Mutating a minibinder against a DUF1840 protein

A phenylalanine on a target loop, just beyond a short strand, offers a binder a broad aromatic surface to lean on. It belongs to a DUF1840 domain-containing protein from a Rhodocyclaceae bacterium, and our starting point is an 84-residue minibinder. All structures and binding effects here are computed rather than measured, and would need confirming by experiment.

Target sequence: MITFKSQASGDVMMFAKNARELLRIIGKDPDASQGVITVEQLPEAIARLRAAVDDDKASRAERDSGDPDPVDQGTGQPMIHLAQRAIPFLELMQYALDDEKPVTWGV

Starting binder: SFEFDFKVIKSYLKRMVKEFKENGKNDLAEMISKALSEFEKLLEKNPIEAVEFLIDFFSKNKDKFPKVPLDYYLKKVLEKLKAQ

The predicted pose of the binder on its target:
Amino acid sequence: MITFKSQASGDVMMFAKNARELLRIIGKDPDASQGVITVEQLPEAIARLRAAVDDDKASRAERDSGDPDPVDQGTGQPMIHLAQRAIPFLELMQYALDDEKPVTWGV
Amino acid sequence: SFEFDFKVIKSYLKRMVKEFKENGKNDLAEMISKALSEFEKLLEKNPIEAVEFLIDFFSKNKDKFPKVPLDYYLKKVLEKLKAQ
Repeated sequence: MITFKSQASGDVMMFAKNARELLRIIGKDPDASQGVITVEQLPEAIARLRAAVDDDKASRAERDSGDPDPVDQGTGQPMIHLAQRAIPFLELMQYALDDEKPVTWGV
Repeated sequence: SFEFDFKVIKSYLKRMVKEFKENGKNDLAEMISKALSEFEKLLEKNPIEAVEFLIDFFSKNKDKFPKVPLDYYLKKVLEKLKAQ
């Protein structure tokens, strides 16, 4: 489990594999044990994650019901899709931007 | 369709139990394990009640569990169940 923190709002916790995916999307090192999204970086991070969520929604809307449901590639277990997994992290970043506070993890 | 959603919820909770045990947080793991058992029991009778139970469980225990993606997923599943 990785916990993302900001002084602007409550913590958001997620599985490490999901955290790595989100960090990669926003342009952070997915393998960093600790880090920061600065206030100056938050607008681009939010924009990149929103774009990835929109792409995920569009891809799912275009596919017929014949496509398999999302699964964890390492375990084969069913998983929550990106558009749903990203919601609490987007909220955390948006609150952080509004209050001019950074987002951190691993500290 | 809803069968997939219920499998996602169970899988997520089982993984939480595993990760809390591996990190020596056995009290948190036990809380989630009991919540999973109650969810499975309620699911056999009333899926809406089962999902509402989990939403309430995380709301009442927010001092022990930070927000997780599952919280938002539960709300979406509940909306879909109530809309049918």

The binder's first helix lies along target Phe15 and the loop from Pro78 to Ile80. A binder loop pairs with the target's backbone at Asp11 and Met13, and the fourth helix meets the target helix bearing Gln84 and Glu91. Each step mutates the binder and compares it with the reference, the best design so far.

We begin with Glu19→Lys, and the predicted verdict is detrimental. In the binder's first helix, Glu19 touches target Phe15 and Met1 and hydrogen-bonds to the Met1 backbone. Lysine cannot accept a hydrogen bond, which may be why the variant has no reliable placement on the target.

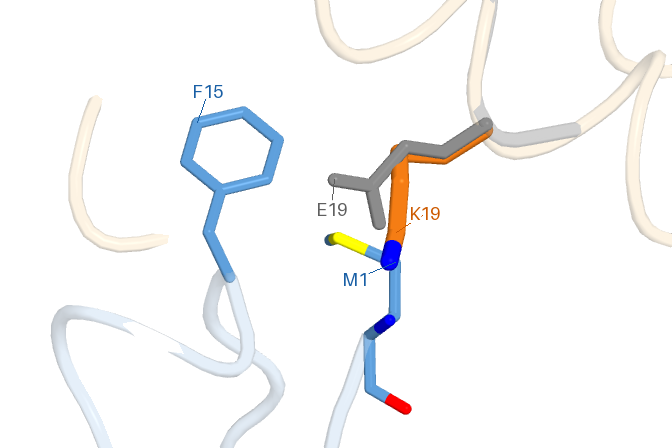
Glu19→Lys overlaid on the reference near target Met1 and Phe15, with the old side chain gray, the new one orange and the target's residues blue. Only one of the repeated predictions is pictured each time, with dashes for its possible hydrogen bonds; the text follows the consensus of the predictions, so the two can differ.

So, Val8→Phe/Phe20→Val versus the reference: the variant is predicted to bind far more weakly. In the first helix, Val8 nestles against target Pro78, Met79 and Ile80, while Phe20 covers target Met13. Crowding at one spot or lost coverage at the other could explain the uncertain docking.

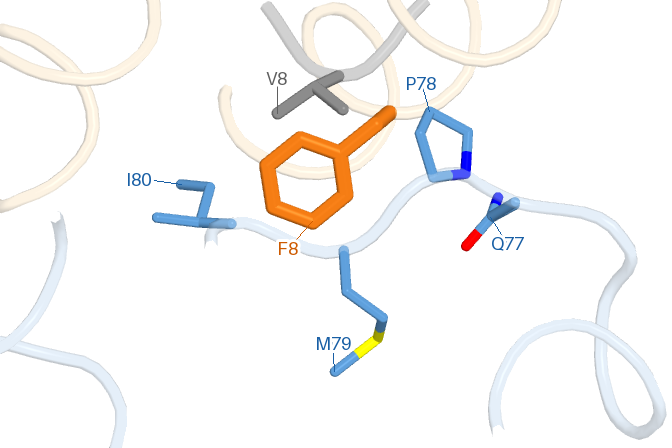
Val8→Phe beside target Gln77, Pro78, Met79 and Ile80.

Under Lys76→Gln, modelled binding is essentially unaffected. Lys76, in the fourth helix, rests against target Gln84, and the glutamine hydrogen-bonds to that same residue. An exposed hydrogen bond often gains little over bonding to water, a plausible explanation here. We keep the lysine.

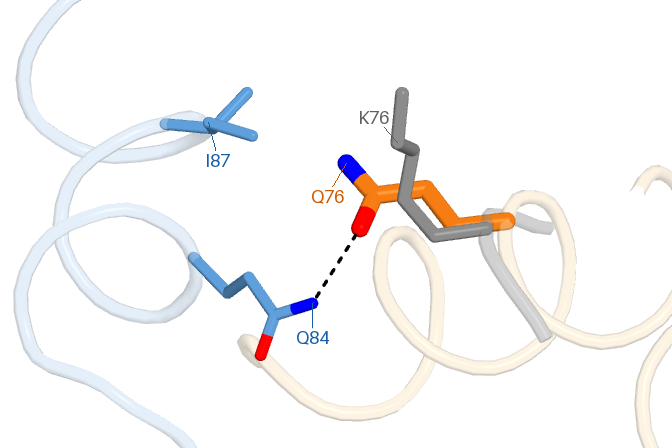
Lys76→Gln with target Gln84 and Ile87.

Next is Pro66→Ile, computed to be strongly detrimental. Pro66 lies against target Asp11 and Met13, just ahead of the binder loop's backbone pairing. Isoleucine is also nonpolar, yet the complex becomes ill defined. Proline's ring restricts the backbone and may hold the loop in shape for pairing.

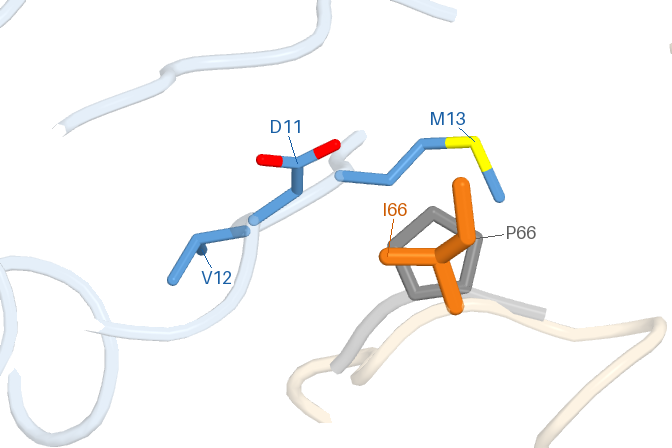
Pro66→Ile with target Asp11, Val12 and Met13.

Set Val8→Asp against the reference, and expected binding is far weaker. Valine's contacts with target Pro78, Met79 and Ile80 give way to no dependable arrangement. Burying a carboxylate against these nonpolar residues would strip away its water with little in return, the likely source of the penalty.

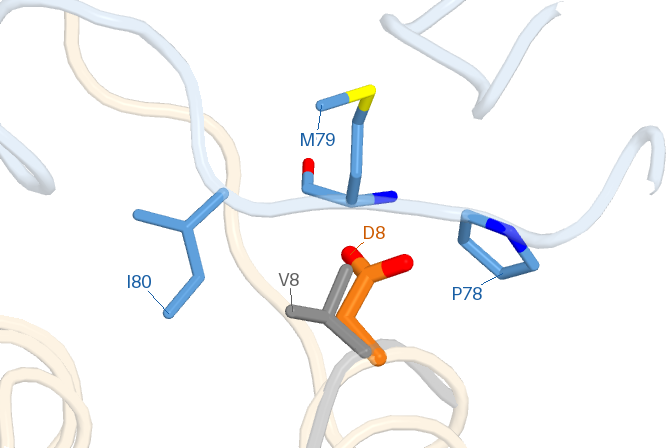
Val8→Asp overlaid on the reference beside target Pro78, Met79 and Ile80.

With Lys67→Glu, predicted binding is much worse. Lys67, in the binder loop, touches target Val12 and makes the backbone hydrogen bonds to Asp11 and Met13. Glutamate has the same backbone, but the variant finds no convincing fit. Its negative charge is probably unwelcome near target Asp11 and Glu91.

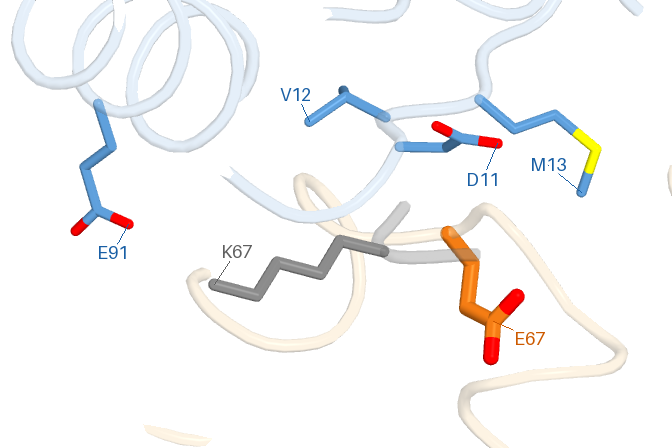
Lys67→Glu overlaid on the reference near target Asp11, Val12, Met13 and Glu91.

For Tyr12→Phe/Leu70→Asn, the computed verdict is heavily detrimental, and the binder's position becomes uncertain. Tyr12, in the first helix, spans target Phe15 and Ile80, while Leu70, in the fourth, only grazes Ile80. Losing the hydroxyl could matter, as could making a nonpolar helix position polar; this step cannot separate the two.

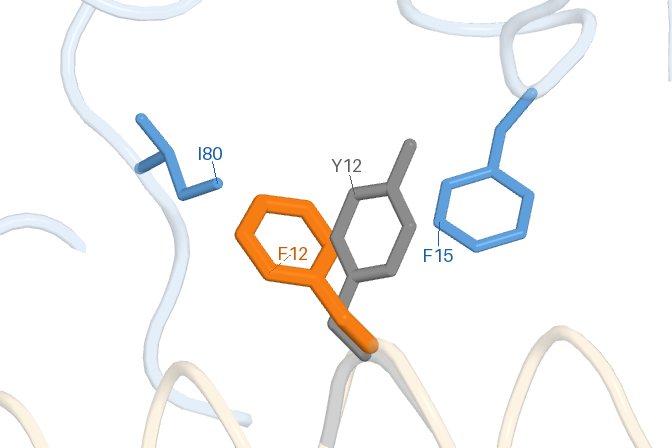
Tyr12→Phe overlaid on the reference with target Phe15 and Ile80.

Comparing Pro66→Asp with the reference, the variant is predicted to bind far more weakly. No trustworthy arrangement replaces proline's contacts with target Asp11 and Met13. Repulsion from Asp11 may contribute, but uncharged isoleucine also fares badly, so losing the proline ring is the simpler inference.

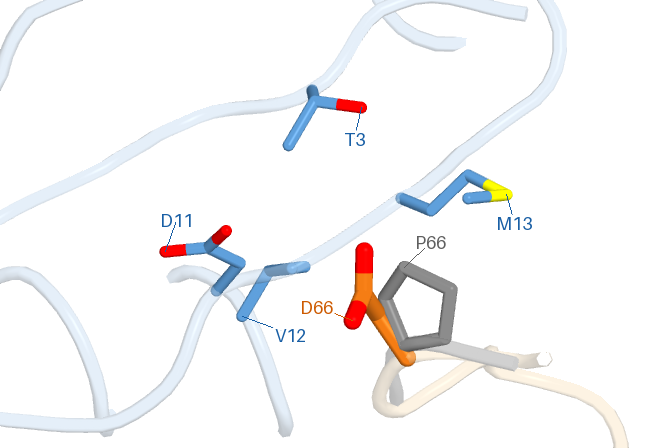
Pro66→Asp with target Thr3, Asp11, Val12 and Met13.

Under Arg15→Trp/Lys76→His, modelled binding is much worse, with no clear docking. In the reference, binder Arg15 leans on target Phe15 from the first helix, and Lys76 meets target Gln84. Because position 76 tolerates glutamine, suspicion falls on the bulky tryptophan, although histidine is not cleared.

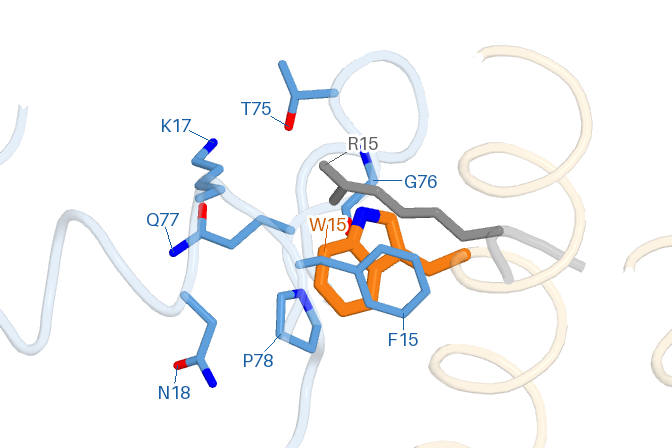
Arg15→Trp among target residues including Phe15, Lys17, Asn18 and Pro78.

We evaluate Val8→Pro/Phe20→Leu, and the prediction is strongly detrimental. The contacts of Val8 with the target's Pro78 loop, and of Phe20 with target Met13, have no credible counterpart in the variant. Proline lacks the amide hydrogen a helix needs and may distort this one, though the smaller leucine could share the blame.

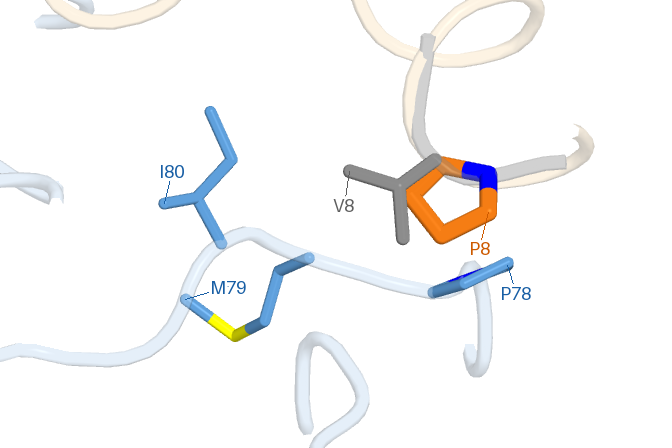
Val8→Pro overlaid on the reference beside target Pro78, Met79 and Ile80.

So, Lys67→Arg versus the reference: the variant is predicted to bind far more tightly. Arginine retains lysine's backbone pairing and its contact with target Val12. It adds hydrogen bonds to target Ser9 and the Gly10 backbone, plus a salt bridge to Glu91. Nearby, binder Pro69 gains contact with target Pro88, and binder Tyr72 gains a backbone hydrogen bond with target Gln84.

Arginine's flat, positively charged guanidinium can donate hydrogen bonds in several directions, and it appears to tie the target's loop and helix to the binder at once. A preference for positive charge also fits the glutamate result. This variant becomes the reference.

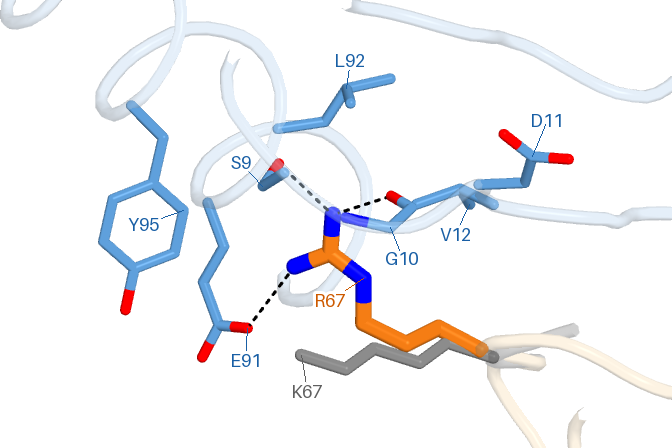
Lys67→Arg among target residues including Ser9, Gly10, Asp11, Val12 and Glu91.

With Ser11→Asn/Val68→Leu, expected binding is better. Position 11, in the first helix, only brushes target Gln77 and Pro78 before and after, and loop position 68 stays against target Met13. The contacts therefore do not explain the gain. Leucine may fit the methionine more snugly, but neither mutation is tested alone. Both enter the reference.

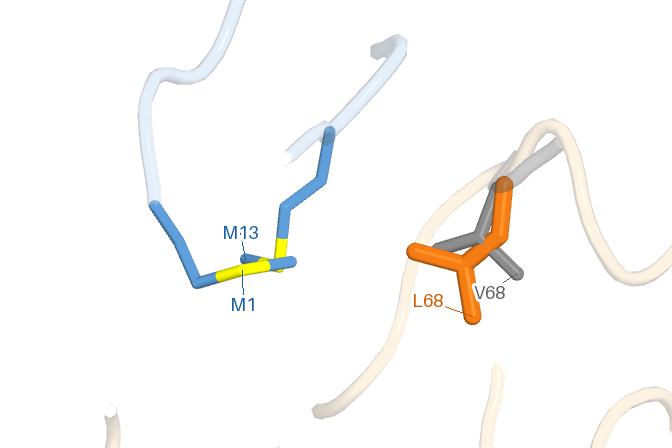
Val68→Leu with target Met1 and Met13.

For Val8→Phe/Tyr12→Met, the modelled verdict is strongly detrimental, and the placement is unreliable. In the current reference, Val8 meets target Pro78 and Met79, and Tyr12 bridges target Phe15 and Ile80. Both variants carrying Phe8 fare badly, suggesting limited room there, but each has a second mutation that removes an aromatic ring.

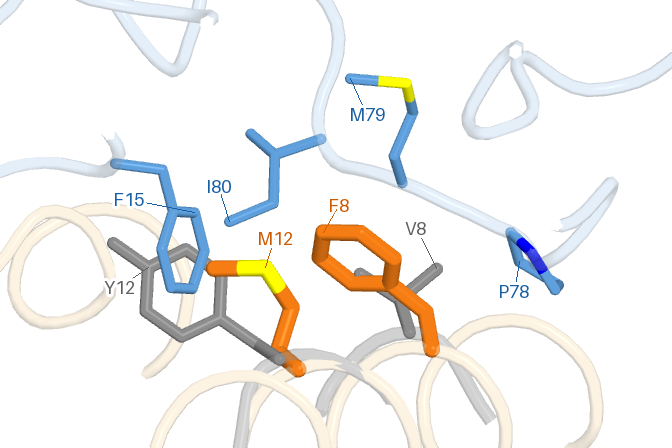
Val8→Phe/Tyr12→Met overlaid on the reference with target Phe15, Pro78, Met79 and Ile80.

Put Phe4→Ile beside the reference, and the two are predicted to bind about equally. Early in the first helix, Phe4 touches target Asp69 and Pro78, whereas isoleucine makes no lasting contact with the target. Those contacts seem to contribute little. The reference keeps Phe4.

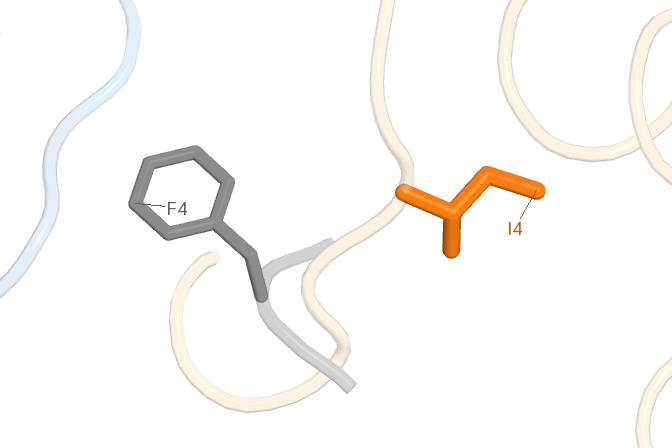
Phe4→Ile with the earlier binder overlaid on the new pose and no target residue near enough to draw.

Under Met16→Ala, computed binding is about the same. Both methionine and the much smaller alanine reach target Phe15 from the first helix, so the long side chain appears dispensable. Without a gain, Met16 stays.

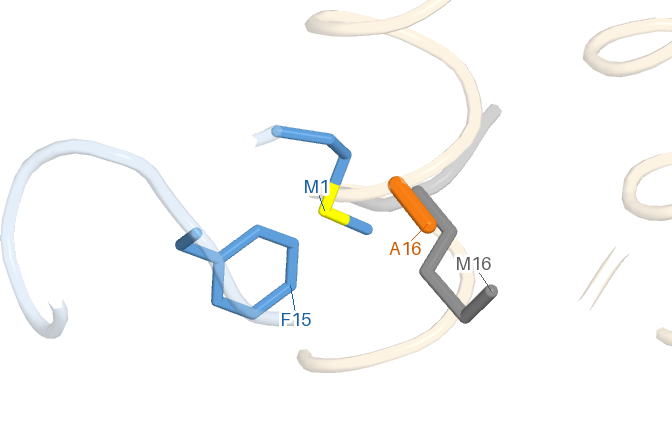
Met16→Ala with target Met1 and Phe15.

We assess Phe4→Leu/Tyr73→Trp, and the predicted effect is inconsequential. Leucine preserves the contacts with target Asp69 and Pro78, while tryptophan, in the fourth helix, covers target Ile80 and Gln84 as tyrosine does. Both positions seem tolerant, although opposing effects could cancel. Neither mutation is kept.

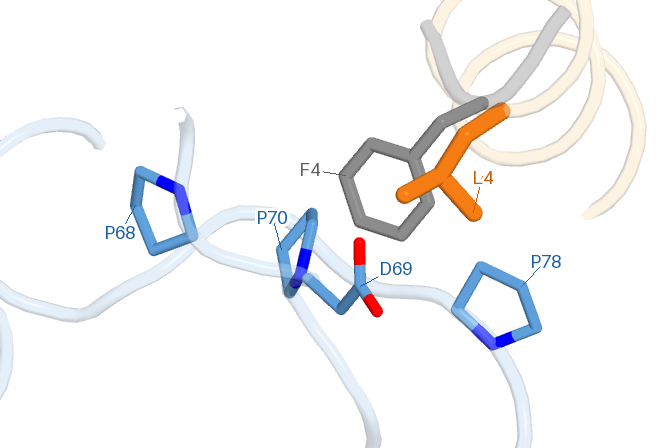
Phe4→Leu with target Pro68, Asp69, Pro70 and Pro78.

The best design overall carries Ser11→Asn/Lys67→Arg/Val68→Leu. It is predicted to bind far better than the starting binder, with a confidently modelled interface.

Final binder: SFEFDFKVIKNYLKRMVKEFKENGKNDLAEMISKALSEFEKLLEKNPIEAVEFLIDFFSKNKDKFPRLPLDYYLKKVLEKLKAQ

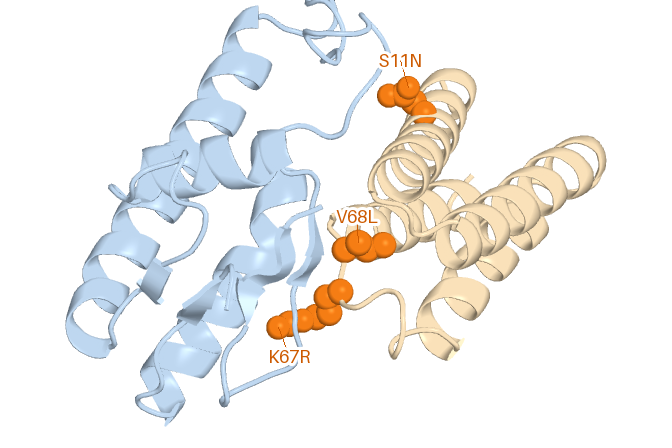
The final complex, with the target pale blue, the binder pale orange and the side chains that differ from the start as orange spheres.

The predictions favor a binder whose loop pairs with the target's backbone at Asp11 and Met13. That loop does best with proline at 66, arginine at 67 to reach target Ser9, Gly10 and Glu91, and a nonpolar residue at 68 against target Met13. Leucine there is supported only together with Asn11.

In the first helix, they favor compact, nonpolar Val8 against the target's Pro78 loop and Glu19 as a hydrogen-bond acceptor for the target's Met1 backbone. Tyr12 and Arg15, both against target Phe15, are prudent to keep along with Phe20, though all three are changed only in pairs. In the fourth helix, Pro69 and Tyr72 engage the target around Pro88 but remain untested. Binder positions 4, 16 and 76, and probably 73, allow some freedom.

The predictions argue against replacing Pro66, placing negative charge at 8 or 67, or reversing the charge at 19. Less certainly, they also discourage a bulky ring or a proline at position 8.